Mutating a nanobody against a Patescibacteria nucleotidyltransferase

The target is a nucleotidyltransferase from the Patescibacteria group, possibly a single domain of it: MELREKVEKIRDSLFRAVNRLTDALKQEKSEFIRDSVVQRFEFSFELCWKLMKLVLAYLGSENCNSPRECITVSAGVGLIDNPEKWLDYLELRNLSVHMYSQKMAEDVYELASDFVEDVKKLEKVVEEKLGRVLYNLEYG

The starting nanobody, numbered sequentially along the chain, is: EVQLVESGGGLVQAGGSLGLSCSASGLKFRSYFFGWYRQAPGKQREFVARISLLGRTSYADTVKGRFTISRDNAKNTVYLQMNSLKPEDTAVYYCSSNKNSENHYWGQGTLVTVSS

This is the structural model for those sequences.
Amino acid sequence: MELREKVEKIRDSLFRAVNRLTDALKQEKSEFIRDSVVQRFEFSFELCWKLMKLVLAYLGSENCNSPRECITVSAGVGLIDNPEKWLDYLELRNLSVHMYSQKMAEDVYELASDFVEDVKKLEKVVEEKLGRVLYNLEYG
Amino acid sequence: EVQLVESGGGLVQAGGSLGLSCSASGLKFRSYFFGWYRQAPGKQREFVARISLLGRTSYADTVKGRFTISRDNAKNTVYLQMNSLKPEDTAVYYCSSNKNSENHYWGQGTLVTVSS
């Protein structure tokens, strides 16, 4: 019950964060928009791996305690289908936290729409798996 | 229509070098991993090299230190530089690309023959 509430809270936060990232991507490219995209990507990525962690715990799967581990375990149970792409996103997040470069910012900007697409896939898979758990609790 | 077109294959002496290119069209190049695979006559296709969206590379043990994969996002082209070639490198080399489990594409291949 408490864990399920944490899952739903992060799902809601992630949905809003992805909408804000998508909104930034709709604007004309500029130095300011690019930097906003980087910030919104960083925040959304953090919510993604924390969502993976909570969902895996809620479903009784393996625990994970780092972004890399959570990506790996999530791929193994079918939450994501391209873990190498998520590991590239992890590298971009790591660079953005410790480095301020135009190359990193441009890489994030150019890959952000792919990231949004992959997050939406994750959101859909999580919704499906949570729906199965609710169905089983209610009718099983 | 997605197309991957390899070029640069040919006959080369052992110890020599050869550069392969793979021109990609009909896809958003930045969104795809790219790789090179090879198939010798009568053998299964085997992994050679792979490059991620950010340029991270990995190689089969048999080619490490001799082969280099790279990508040029501005030209929508992937390269395989092959140095210190051996007769056992003789194969048809295939360019591959993928975005996820459902977006997999292959080129037609280019023949590399390494003579002793």

Every structure and effect described here comes from computer prediction, not from measurement.

1. What happens if we take the starting nanobody as the reference and mutate N to I at position 100, in CDR3? Predicted affinity decreases sharply. In the reference, N100 only grazes the target's D81, N82 and K121, and with I100 the complex can no longer be modelled reliably. Such light contacts do not explain so large an effect. Perhaps asparagine supports a loop shape that a branched, hydrophobic residue cannot adopt.

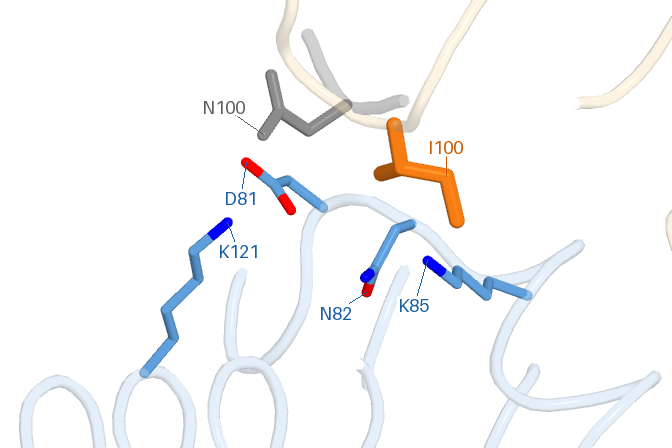
N to I at position 100 near target D81, N82, K85 and K121, with the old side chain in gray, the new one in orange and target residues in blue. Each close-up shows one of several predicted models, with close polar atoms joined by dashes; the description keeps to bonds found in a majority of the models.

2. What about two mutations together, S to G at position 31 in CDR1 and N to Y at position 98 in CDR3? This design is predicted to bind more tightly, and it becomes the reference. S31 hydrogen bonds to target D114, whereas G31 uses its backbone to bond to target K85. N98 has no consistent contact, but the longer Y98 lies against target N82 and hydrogen bonds to the backbone of D81. Nearby, the binder's K28 gains a bond to the backbone of target E110 and packs against D114, while its R30 settles onto target L111. Tyrosine's reach and a closer fit of CDR1 may both matter, and we cannot divide the credit.

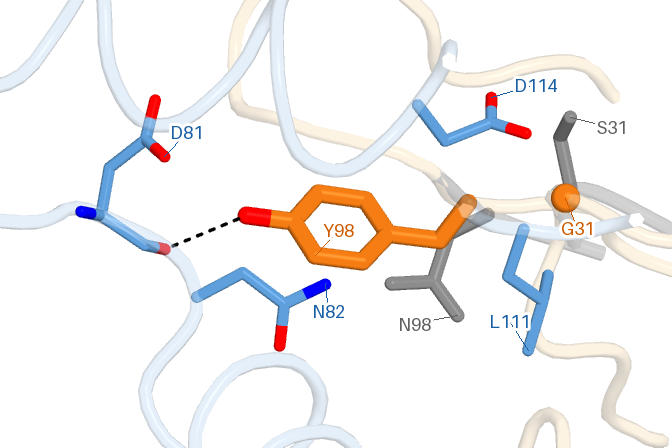
S to G at position 31 and N to Y at position 98, with target D81, N82, L111 and D114.

3. How does CDR1 respond to K to A at position 28 combined with F to R at position 33? The pair is expected to hurt badly. In the reference, K28 forms a salt bridge with target D114 and hydrogen bonds to S113 and the E110 backbone, while F33 rests on target E84 and K85. The new design has no trustworthy pose to inspect. Alanine cannot supply lysine's charge, and arginine might be repelled by target K85, but either mutation or both could be responsible.

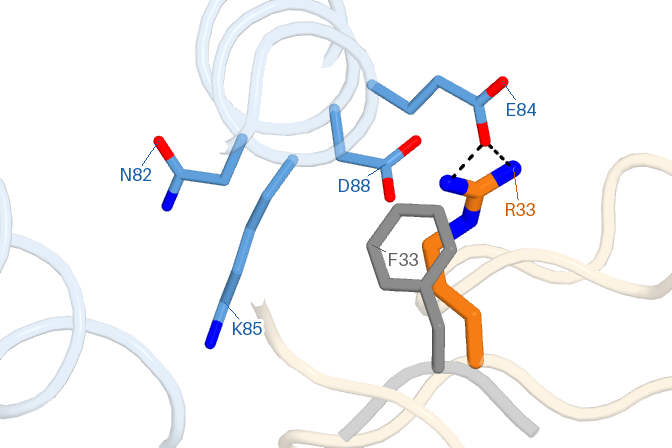
F to R at position 33, with target N82, E84, K85 and D88.

4. Suppose we change R to L at position 30, in CDR1: what follows? The design is predicted to bind much more weakly. R30 makes salt bridges with target D107 and E110 and lies against L111. L30 touches the same residues but has no polar group to offer the acids, which probably makes it a poor neighbor for them. The binder's G31 and Y98 also lose their hydrogen bonds to the target, and a new salt bridge from its K99 to target D114 evidently does not compensate.

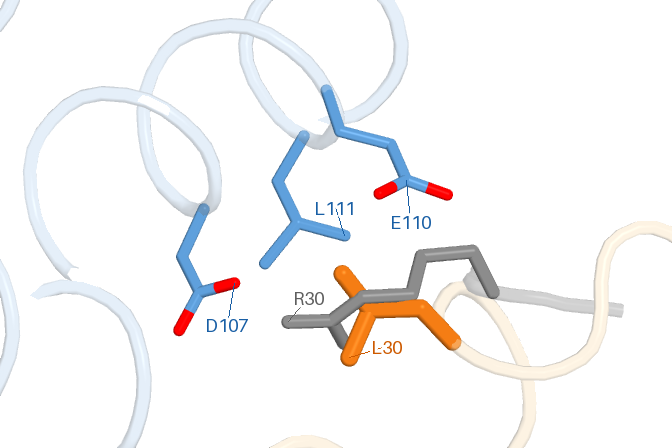
R to L at position 30, with target D107, E110 and L111.

5. What does N to I at position 100 do now that the reference carries G31 and Y98? Once again, it is expected to reduce affinity greatly. N100 merely brushes target D81 and K121, yet the I100 design has no dependable pose. The contacts still offer no explanation, but the same result in a different background strengthens the suspicion that this residue shapes CDR3.

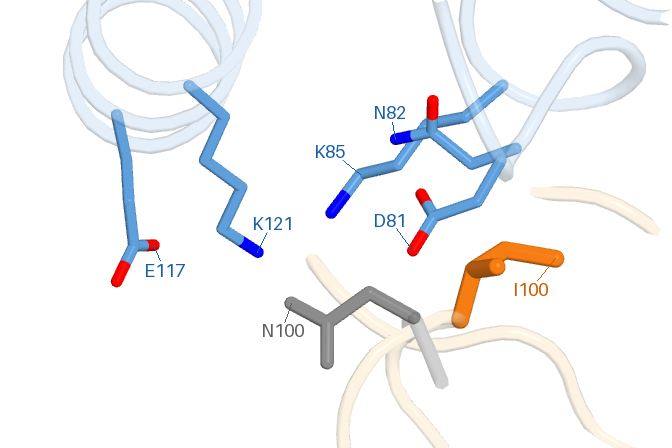
N to I at position 100, with target D81, N82, K85, E117 and K121.

6. How does a larger ring fare, with F to W at position 33? Predicted affinity decreases. F33 packs against target E84 and K85, while W33 keeps E84, leaves K85, and both touches and hydrogen bonds to D88. The binder's R56 also picks up a salt bridge with target E91. New polar contacts are therefore no guarantee of improvement. One reading is that the bulkier ring fits less well over E84 and K85.

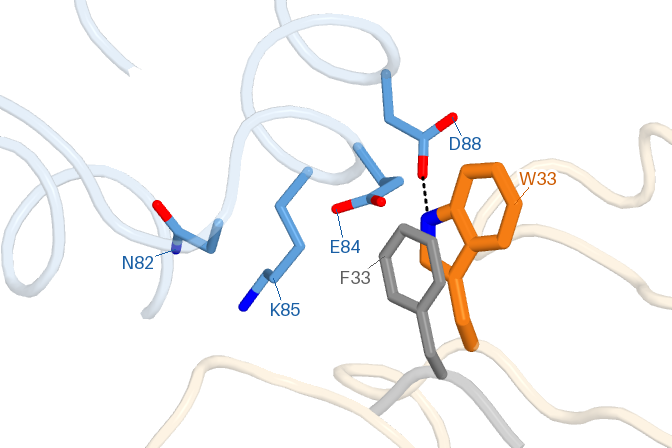
F to W at position 33, with target N82, E84, K85 and D88.

7. What do we get from R to M at position 30 along with L to I at position 54, in CDR2? The combination is expected to hurt. M30 lies against target D107 and L111 but cannot form arginine's salt bridges. I54 keeps leucine's packing on target D88, E91 and L92, though not its backbone hydrogen bond to D88, and the binder's Y98 slips off target N82. The result resembles the earlier hydrophobic substitution at position 30, but the change at 54 may contribute too.

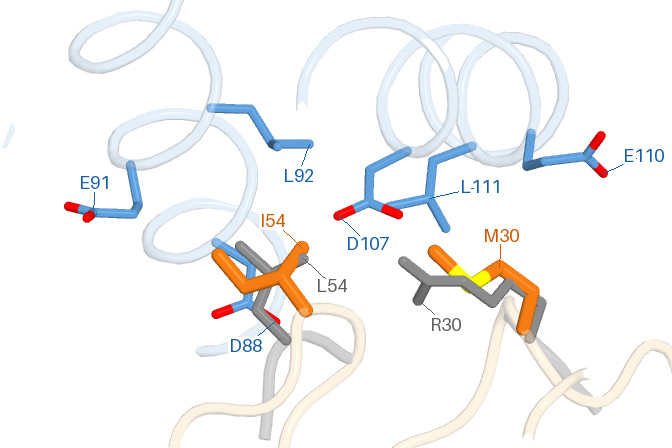
R to M at position 30 and L to I at position 54, with target D88, E91, L92, D107, E110 and L111.

8. What is the effect of Y to I at position 98? This design is predicted to bind more weakly. Y98 reaches the backbone of target D81 and packs on N82, whereas I98, shorter and without a hydroxyl, makes no lasting contact. The binder's S101 moves against D81, apparently without making up the difference. Since G31 is still present, this suggests that the tyrosine contributes in its own right.

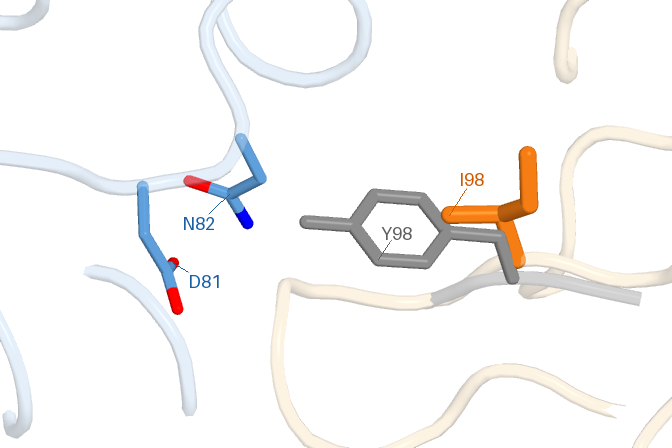
Y to I at position 98, with target D81 and N82.

9. What if we mutate L to F at position 53, in CDR2? The mutation is expected to reduce affinity. L53 sits against target K85 and L111, and its backbone hydrogen bonds to D88. F53 keeps all of that and adds packing on D88 and Y89, so locally it looks attractive. Elsewhere, however, the binder's G31 loses its bond to target K85, and its Y98 lets go of D81 and N82. The larger ring may be shifting the other loops out of place.

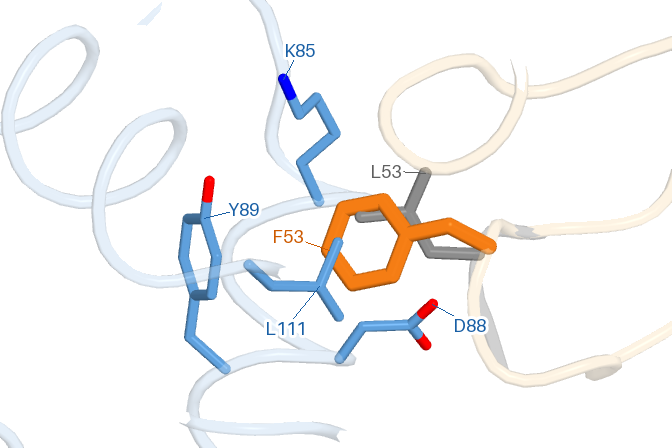
L to F at position 53, with target K85, D88, Y89 and L111.

10. And if L to F at position 53 is paired with R to E at position 30? Predicted affinity decreases steeply. Where R30 pairs with target D107 and E110, E30 puts a negative charge right beside E110. F53 now touches only target L111, without leucine's contact with K85 or its backbone bond to D88. The predicted loss exceeds that of F53 alone, so charge repulsion at position 30 probably adds to it.

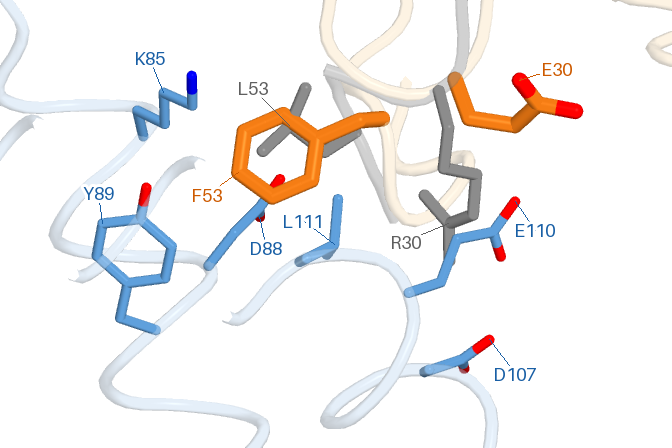
R to E at position 30 and L to F at position 53, with target K85, D88, Y89, D107, E110 and L111.

11. How does a smaller side chain do, with L to A at position 53? Predicted affinity is essentially unchanged, and the reference keeps leucine. A53 gives up the contact with target K85 but retains the backbone bond to D88 and still touches L111. The binder's L54 spreads onto target D107 and L111, and its R56 pairs with target E91, which may offset the loss. This position seems to tolerate less bulk more readily than more.

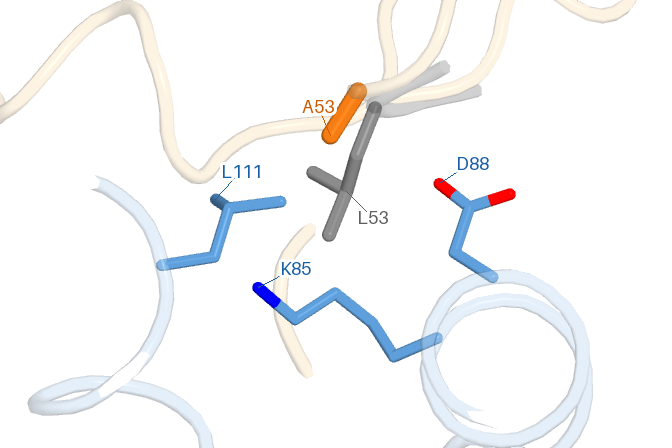
L to A at position 53, with target K85, D88 and L111.

12. What comes of K to Y at position 99, in CDR3? It is expected to enhance affinity, and Y99 is carried forward in the new reference. K99 makes a salt bridge with target E117 and a backbone hydrogen bond to N82. Y99 instead hydrogen bonds to both D114 and E117 and packs against D114. The binder's L54 and S101 also gain packing, on target D107 and D81 respectively. A rigid ring tipped with a hydroxyl may suit these acids better than a flexible charged chain, because it covers surface as well as bonding.

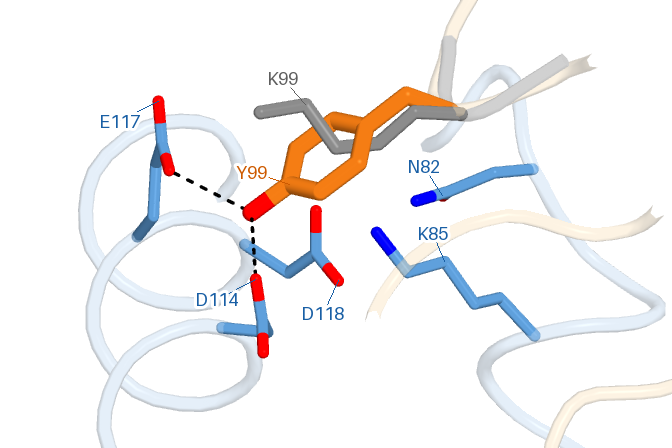
K to Y at position 99, with target N82, K85, D114, E117 and D118.

13. Where does R to S at position 30 leave us? The design is predicted to bind about as tightly as the reference, which retains arginine. The salt bridges to target D107 and E110 disappear, as does the packing on L111, but S30 sits against E110 and hydrogen bonds to it. The binder's Y99 also gains a backbone bond to target N82. So a positive charge is not essential, at least in this background. Arginine and serine can both donate a hydrogen bond to an acid, which may be what separates them from leucine, methionine and glutamate.

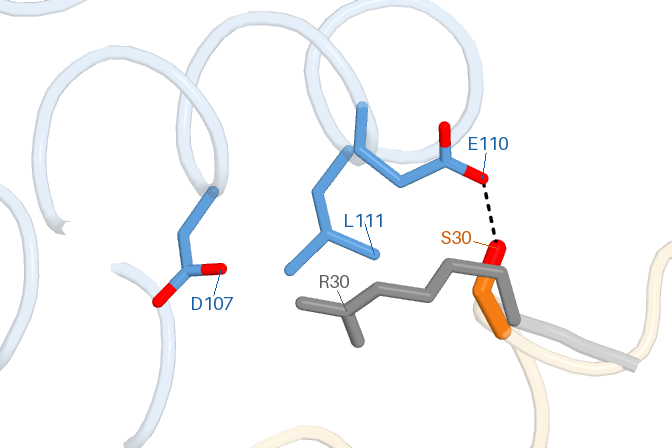
R to S at position 30, with target D107, E110 and L111.

14. What should we expect from Y to V at position 99? Predicted affinity decreases. V99 packs on target K85 and has none of tyrosine's contacts with D114 and E117. The binder's Y98 trades its bond to the backbone of target D81 for one to E84, and its K28 and S101 lose hydrogen bonds too. Valine is presumably too short and too nonpolar to engage the acids that lysine and tyrosine can reach.

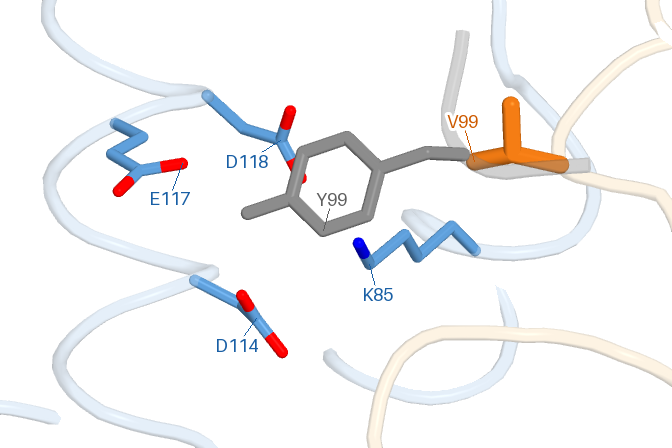
Y to V at position 99, with target K85, D114, E117 and D118.

15. How does F to I at position 33 play out? It is expected to help, and this design takes over as the reference. I33 packs on target E84 and K85 just as F33 does, so the visible differences lie elsewhere. The binder's R56 gains a salt bridge with E84 and a hydrogen bond to its backbone, while Y99 gains a backbone bond to target N82 and loses its bond to E117. A compact hydrophobic side chain may preserve the packing while leaving room for R56, a reading consistent with the poorer showing of tryptophan.

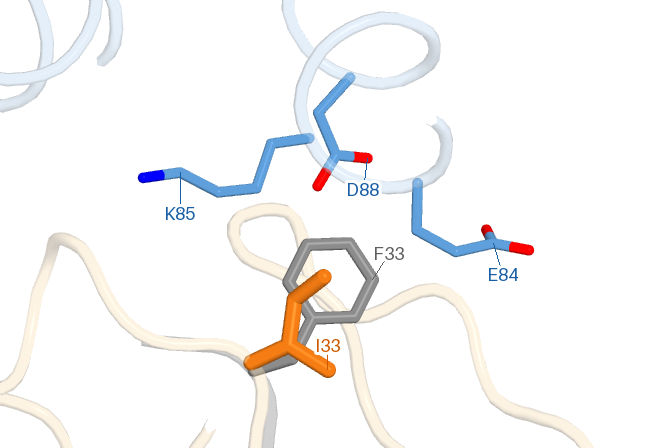
F to I at position 33, with target E84, K85 and D88.

16. What happens with S to G at position 101, in CDR3? The design is predicted to bind far more weakly. S101 packs against target D81 and hydrogen bonds to it through both side chain and backbone, whereas G101 hardly reaches it. The binder's Y98 loses its bond to D81 as well, and its Y99 loses those to target N82 and D114. Removing the hydroxyl and adding glycine's flexibility probably loosens the whole loop.

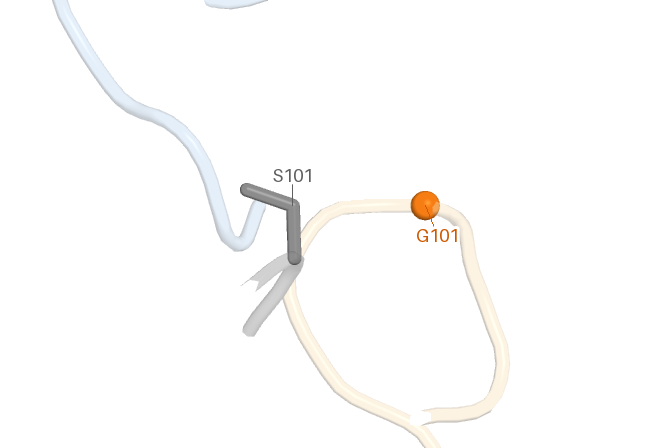
S to G at position 101, with the old binder laid onto the new pose and no target residue close enough to be drawn.

The best design overall is the reference from design 15, which is predicted to bind much more tightly than the starting nanobody. It carries S to G at position 31, F to I at position 33, N to Y at position 98 and K to Y at position 99.

Its sequence is: EVQLVESGGGLVQAGGSLGLSCSASGLKFRGYIFGWYRQAPGKQREFVARISLLGRTSYADTVKGRFTISRDNAKNTVYLQMNSLKPEDTAVYYCSSYYNSENHYWGQGTLVTVSS

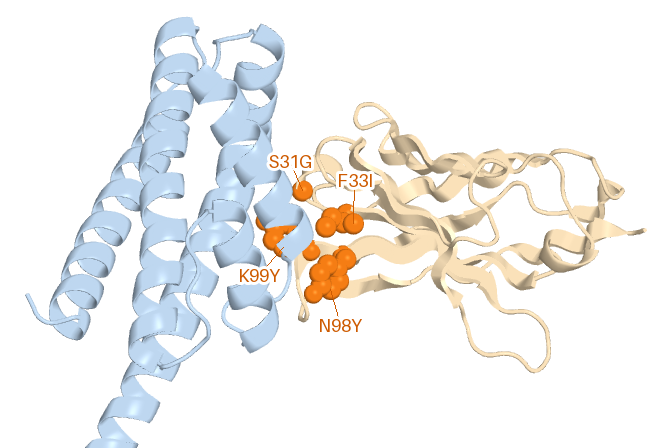
The final complex, with the target in pale blue, the binder in pale orange and the side chains that differ from the start as orange spheres.

So what does this target want from a binder? The site is largely helical and rich in acids, and the predictions favor hydrogen bond donors facing those acids, with modestly sized hydrophobic residues between them. In CDR1, the binder's K28 pairs with target D114, position 30 does best with arginine or serine beside target E110, and G31 bonds to target K85 through its backbone. Isoleucine is favored over aromatic rings at position 33, against target E84 and K85. In CDR2, S52 and the backbones of L53 and L54 hold target D88, while R56 pairs with target E84 and D88. Position 53 accepts leucine or alanine. In CDR3, the predictions favor tyrosine at 98 for target D81 and N82, tyrosine at 99 for target D114, and serine at 101 for target D81, with N100 kept despite its faint contacts.

They disfavor hydrophobic or acidic residues at binder position 30, extra bulk at 33 or 53, branched nonpolar residues at 98 through 100, and glycine at 101. K28 and L54 are changed only alongside other mutations, so their individual importance remains uncertain.